Interviewer: A lysine sits between two cysteines in a loop of endonuclease VII, the target of this nanobody.

Target sequence: MYSLNHNKPKSSQTATPSKYPQGHFKDKKCKCCNLVFKPKSPAELYCSDRCKDRGIQTAYLMRSYGITLDDYEEMLESQKGLCKICGTEGFAMNPKVHKIKLVVDHCRTKGNVRGLLCHNCNRALGLLKDNVKSLQAAIEYLNV

Starting nanobody: EVQLVESGGGLVQAGGSLRLSCVASGITVEISFLAWYRQPPGNERDWVATIVGGYTKYADSVKGRFTVSRDNAKNTLYLQMNSLEPEDTATYYCWDQRNKIWGQGTLVTVSS

Backbone model:
Amino acid sequence: MYSLNHNKPKSSQTATPSKYPQGHFKDKKCKCCNLVFKPKSPAELYCSDRCKDRGIQTAYLMRSYGITLDDYEEMLESQKGLCKICGTEGFAMNPKVHKIKLVVDHCRTKGNVRGLLCHNCNRALGLLKDNVKSLQAAIEYLNV
Amino acid sequence: EVQLVESGGGLVQAGGSLRLSCVASGITVEISFLAWYRQPPGNERDWVATIVGGYTKYADSVKGRFTVSRDNAKNTLYLQMNSLEPEDTATYYCWDQRNKIWGQGTLVTVSS
Repeated sequence: MYSLNHNKPKSSQTATPSKYPQGHFKDKKCKCCNLVFKPKSPAELYCSDRCKDRGIQTAYLMRSYGITLDDYEEMLESQKGLCKICGTEGFAMNPKVHKIKLVVDHCRTKGNVRGLLCHNCNRALGLLKDNVKSLQAAIEYLNV
Repeated sequence: EVQLVESGGGLVQAGGSLRLSCVASGITVEISFLAWYRQPPGNERDWVATIVGGYTKYADSVKGRFTVSRDNAKNTLYLQMNSLEPEDTATYYCWDQRNKIWGQGTLVTVSS
């Protein structure tokens, strides 16, 4: 019998059985939530699309700013989604990659995260080198 | 030294109105990141409203009834509370998000 070497005939996709039959993979811990799950492939790291999306964003934030997505979301909630300087909700600079509207700002001298800013406020601080005296001088200049 | 001093609390009938004040020193209210919180008796502190720059946000439970505003000349933050309900009974606090400073609170009691 030709059969049944796992290339079973079916509908238009019947000849494409799972490369890994159900029950052949050991349970894993999800890299996002740490809950045990049954992976569909040996390379699967996350228990759901939600956890996968959150895990990828956490990896980005950790590389870029040394924080988790949970840390970011806590700051965002404490600021009610508003830029800590100007109060705008901001905008996503690259919405096809991520939907983050506010960027993480940190003190270069102390190394701590100061909060979340819109892109414009973050750039403005950077262009003035986070220098308080320069910012104070700019205020005086504008108050003619 | 940042200080926030709330006032204007008191007893008010359901359906009534009240305006709370938060007089600030050591900061400039116009450019500050400020909020109102409230603590109902025996409960945790709840967010009410936030003002920063030209933007305001409100908790769903108070939208359409409460309005936050500023008087920059008096360096004062206001909370106008309309259509008050017994559930609005709480101690109301002014909060400076940047400096992490609370006021002492002002008690609002809404009677039925």

How should we read the results?

Designer: Structures and outcomes alike are computed rather than measured, with each substitution's effect inferred from a predicted complex. That lysine is the target's Lys84. Numbering is sequential along each chain, without an antibody scheme.

Interviewer: The first candidate changes the binder's arginine 98 to isoleucine. This CDR3 arginine lies against the target's Lys84 and hydrogen-bonds to the backbone of Lys84 and Ile85. What is the verdict?

Designer: Unfavourable; predicted binding goes down. No reliable pose emerges, probably because isoleucine's side chain cannot donate those hydrogen bonds.

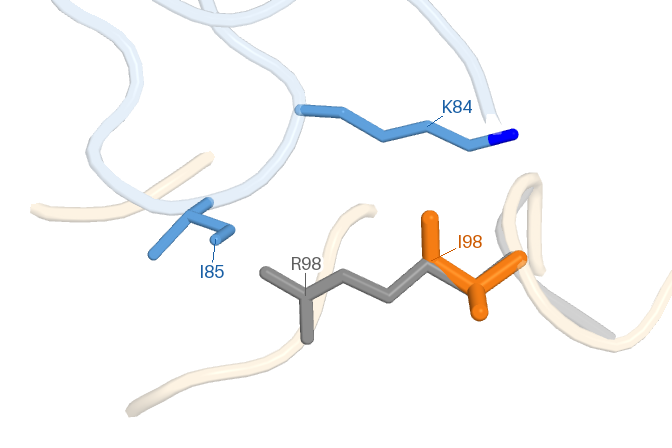
Arginine 98 to isoleucine, overlaid on the earlier pose, with the old side chain gray, the new one orange and the target's Lys84 and Ile85 blue. Dashes in these pictures mark polar contacts in a single prediction; some don't hold up in repeat predictions, and the text doesn't count them.

Interviewer: In CDR2, Tyr55 rests on the target's Cys86, Gly87 and Thr88. Would tyrosine 55 to tryptophan compromise the modelled hold?

Designer: Yes, it likely would. The binder's placement becomes uncertain, perhaps because the larger ring crowds the target's loop.

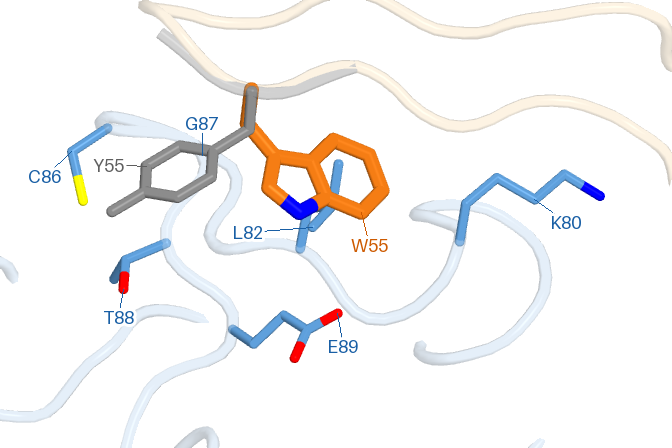
Tyrosine 55 to tryptophan, overlaid on the earlier pose near the target's Cys86, Gly87 and Thr88.

Interviewer: Thr50, also in CDR2, only grazes the target's Lys80 and Leu82. Is threonine 50 to valine likely to make the binder stickier?

Designer: Yes, it is predicted to be stickier, and this becomes the best design so far. Valine settles against Lys80. Replacing a hydroxyl with a methyl plausibly suits that lysine's hydrocarbon stem while adding little bulk.

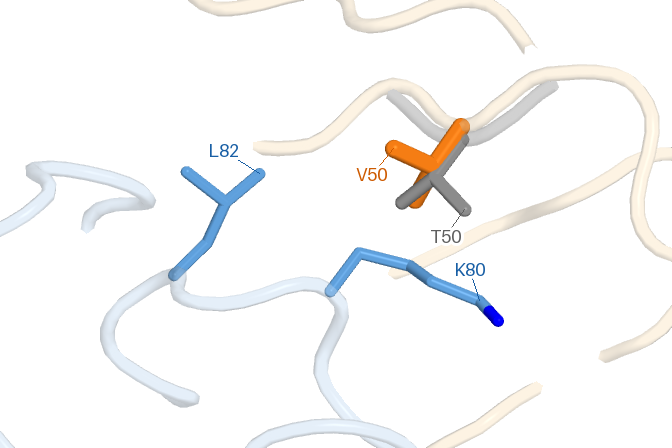
Threonine 50 to valine, beside the target's Lys80 and Leu82.

Interviewer: Nearby, the binder's Val52 contacts the target's Leu82 and Gly87. Does valine 52 to threonine strengthen predicted binding?

Designer: No, it is computed to get much weaker, with no dependable pose. The shape is similar, so I suspect the hydroxyl is poorly accommodated against nonpolar Leu82.

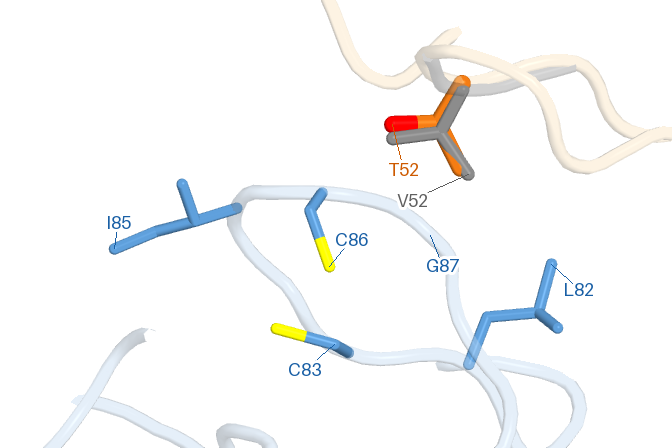
Valine 52 to threonine, overlaid on the earlier pose near the target's Leu82 and Gly87.

Interviewer: CDR3's Gln97 hydrogen-bonds to the backbone of the target's Ser78. How would you judge glutamine 97 to tyrosine?

Designer: Very unfavourable; predicted binding falls sharply. The docking is unresolved. A rigid ring may be unable to place a donor where the flexible amide does.

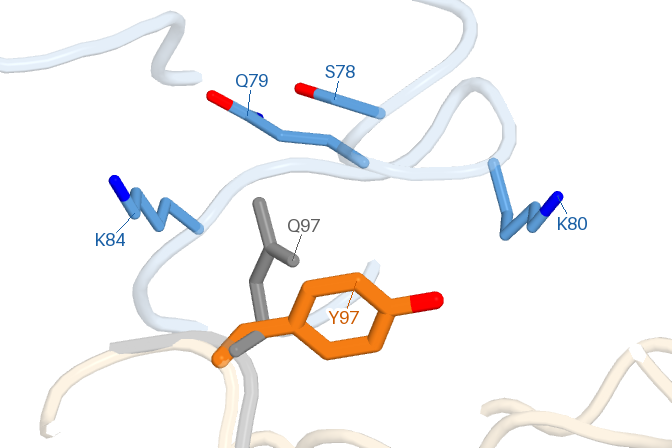
Glutamine 97 to tyrosine, with the target's Ser78, Gln79, Lys80 and Lys84.

Interviewer: Back to the binder's Arg98, which bonds to the target's backbone at Lys84 and Ile85. Would arginine 98 to glutamate compromise the hold?

Designer: Yes, severely, in the prediction, and no convincing arrangement appears. An acid near Lys84 sounds attractive, but glutamate, like isoleucine, presumably cannot replace arginine as a donor to backbone carbonyls.

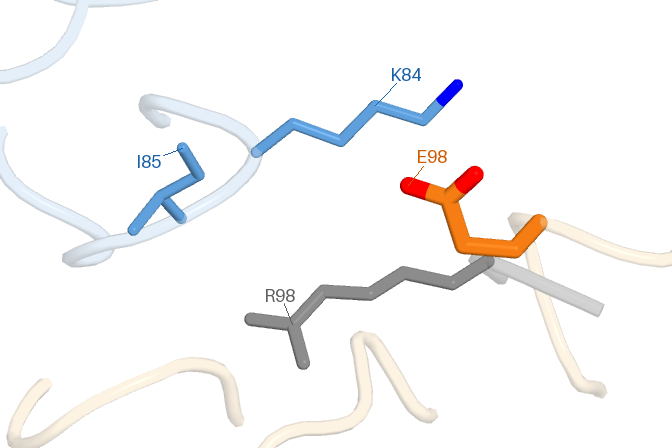
Arginine 98 to glutamate, beside the target's Lys84 and Ile85.

Interviewer: Its CDR3 neighbour Asn99 has no consistent contact with the target. Should asparagine 99 to arginine make the binder stickier?

Designer: Yes, it is expected to, and the substitution joins Val50 in the best design so far. Arginine makes no lasting contact either, so the contacts leave this gain unexplained.

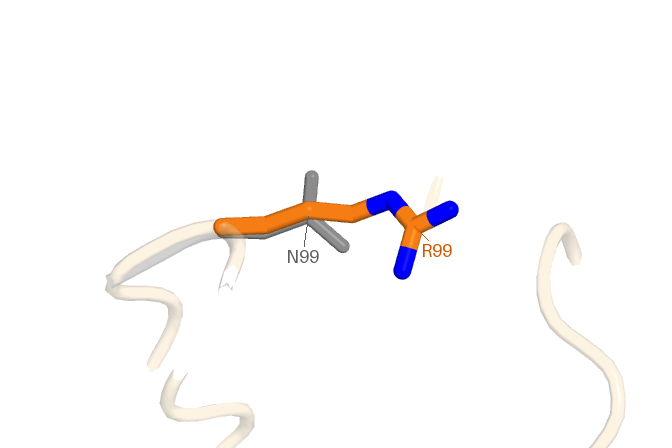
Asparagine 99 to arginine, with no target residue close enough to draw.

Interviewer: In CDR1, Phe33 lies against the target's Gln79 and Lys84. Does phenylalanine 33 to leucine strengthen modelled binding?

Designer: No, predicted binding is far weaker, and the pose is uncertain. Leucine is hydrophobic too, but may lack the flat face needed to cover those long side chains.

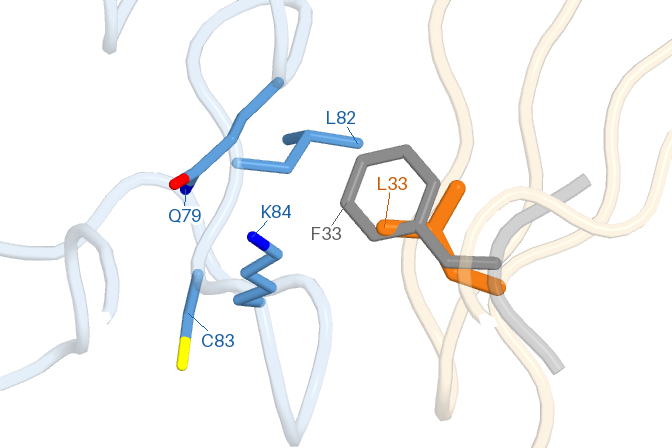
Phenylalanine 33 to leucine, near the target's Gln79 and Lys84.

Interviewer: CDR2's Lys57 touches the target's Lys80 and Leu82, hydrogen-bonds to the Lys80 backbone and forms a salt bridge with Glu89. Your verdict on lysine 57 to glycine?

Designer: Strongly unfavourable; computed binding drops steeply, without a trustworthy pose. Removing the side chain presumably sacrifices packing, hydrogen bonding and charge pairing together.

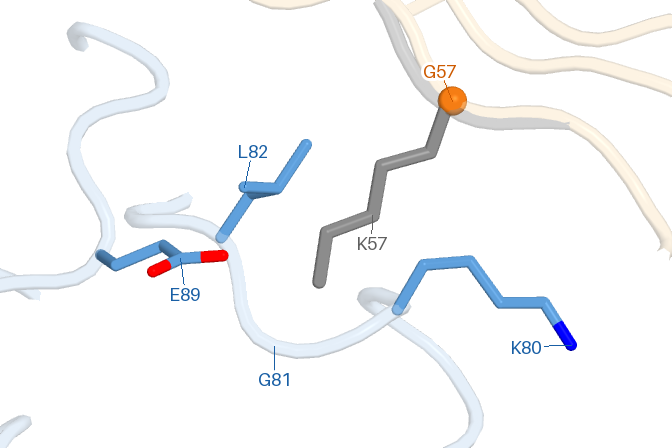
Lysine 57 to glycine, overlaid on the earlier pose near the target's Lys80, Leu82 and Glu89.

Interviewer: The binder's Tyr55 now leans on the target's Gly87 and Thr88. Would tyrosine 55 to alanine compromise the hold?

Designer: Unlikely; the hold is predicted to tighten, so Ala55 is carried into the best design so far. It touches the target's Leu82 instead. Together with the tryptophan result, this suggests that less bulk lets CDR2 sit more comfortably.

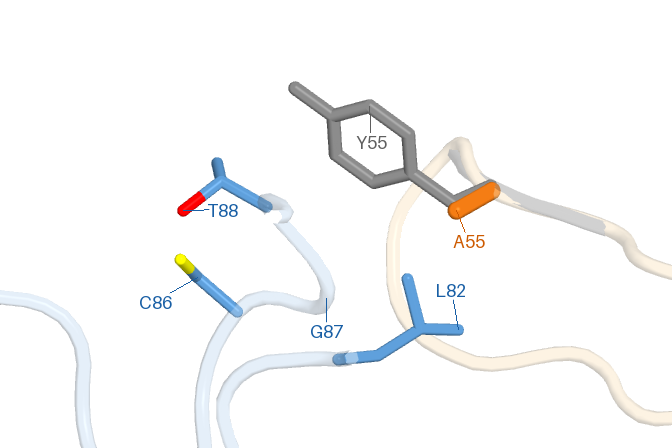
Tyrosine 55 to alanine, with the target's Leu82, Cys86, Gly87 and Thr88.

Interviewer: The binder's Phe33 still meets the target's Gln79 and Lys84. Is phenylalanine 33 to glutamine likely to make it stickier?

Designer: No, it is predicted to be much less sticky. No clear binding mode emerges; a flexible, polar amide probably replaces the ring's packing poorly.

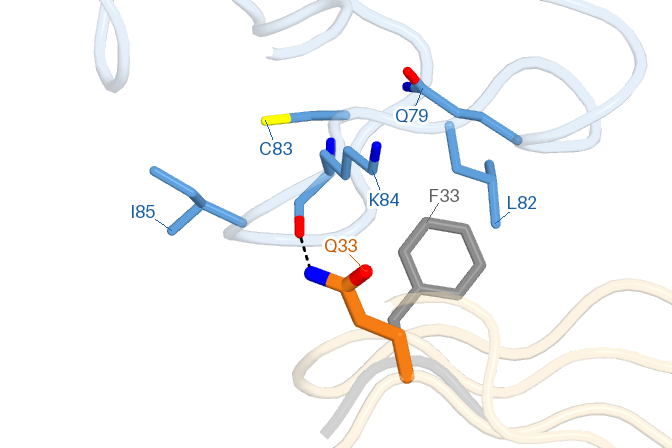
Phenylalanine 33 to glutamine, near the target's Gln79 and Lys84.

Interviewer: Does phenylalanine 33 to tyrosine, at that same contact with Gln79 and Lys84, strengthen predicted binding?

Designer: No, it is computed to be far weaker. Yet tyrosine keeps the packing and adds a hydrogen bond to the target's Gln79 backbone, while the binder's Lys100 no longer sits near the like-charged Lys84. Those contacts don't explain the loss.

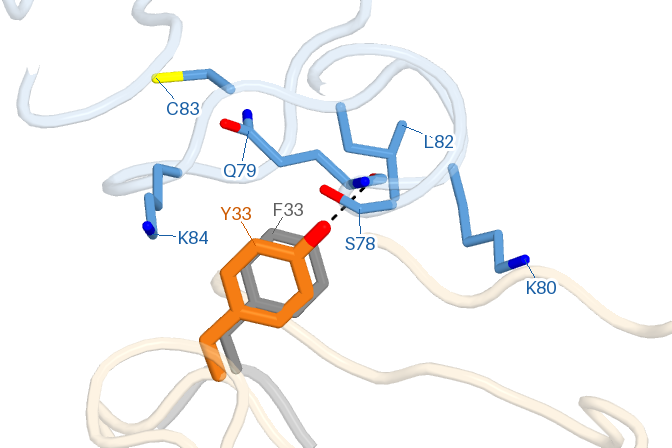
Phenylalanine 33 to tyrosine, with the target's Ser78, Gln79 and Lys84.

Interviewer: What about phenylalanine 33 to leucine again, facing Gln79 and Lys84, now that the binder carries Ala55?

Designer: Very unfavourable; predicted binding plunges and the placement stays unresolved. Ala55 apparently cannot compensate for losing the ring.

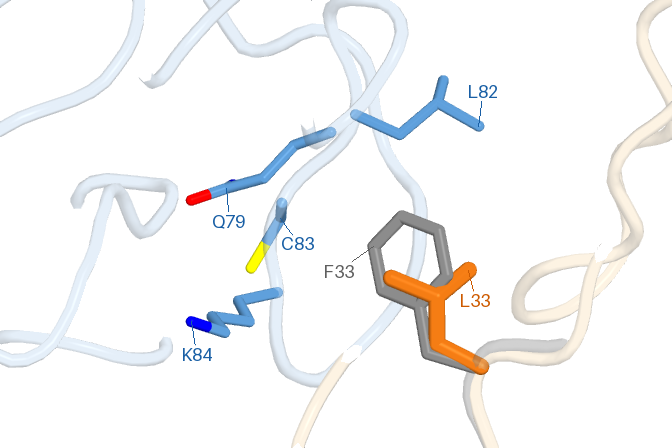
Phenylalanine 33 to leucine, overlaid on the earlier pose near the target's Gln79 and Lys84.

Interviewer: The binder's Val50 sits against the target's Lys80. Would valine 50 to leucine compromise the hold?

Designer: Yes, the modelled hold loosens, so valine stays. Leucine still touches Lys80, so the contacts give no clear reason, though its extra length may fit less well.

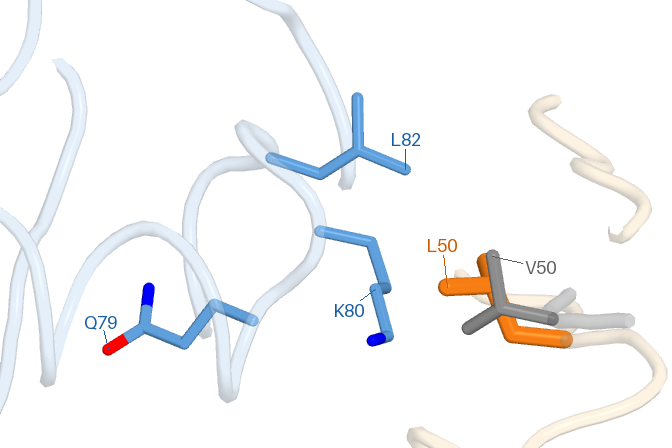
Valine 50 to leucine, with the target's Gln79, Lys80 and Leu82.

Interviewer: Would phenylalanine 33 to arginine, where the ring meets the target's Gln79 and Lys84, make the binder stickier?

Designer: No, it is expected to be far less sticky, with no settled pose. It probably loses the ring's fit, and its positive charge may also repel Lys84.

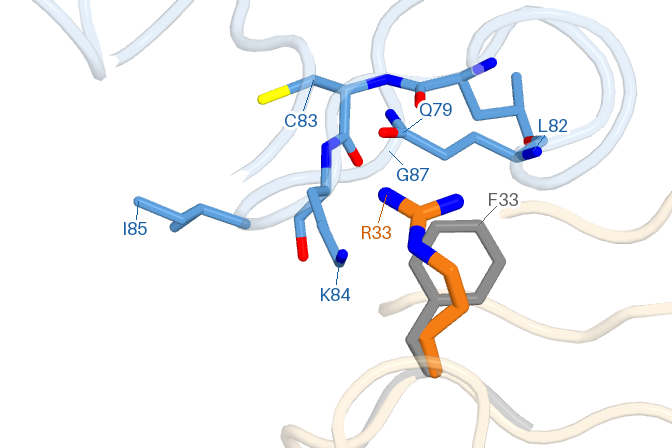
Phenylalanine 33 to arginine, overlaid on the earlier pose near the target's Gln79 and Lys84.

Interviewer: Which design is best overall?

Designer: The one combining threonine 50 to valine, asparagine 99 to arginine and tyrosine 55 to alanine. It is predicted to bind far better than the start, with moderate confidence in its interface.

Final nanobody: EVQLVESGGGLVQAGGSLRLSCVASGITVEISFLAWYRQPPGNERDWVAVIVGGATKYADSVKGRFTVSRDNAKNTLYLQMNSLEPEDTATYYCWDQRRKIWGQGTLVTVSS

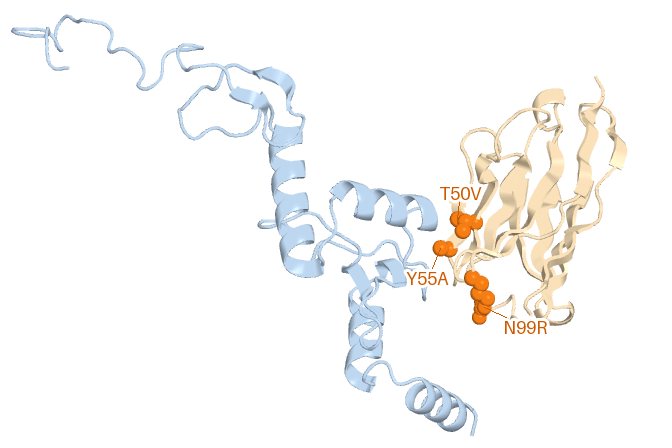
The final complex, with the target pale blue, the binder pale orange and the substituted side chains as orange spheres.

Interviewer: What does this target want from a binder?

Designer: The predictions favor long hydrogen-bond donors reaching the target's stretch from Ser78 to Glu89: the binder's Gln97 for Ser78, Arg98 for the backbone of Lys84 and Ile85, and Lys57 for the Lys80 backbone and Glu89's charge. They favor phenylalanine at binder position 33, against Gln79 and Lys84, and compact nonpolar residues at 50, 52 and 55, against Lys80 and Leu82. Arg99 is favored for unclear reasons. The binder's Trp47 and Lys100 also make contact but are untested.

The predictions argue against bulky rings at 55 or 97, hydroxyls at 50 or 52, leucine at 50, stripping the donors from 57 or 98, and every tested replacement of Phe33, even tyrosine.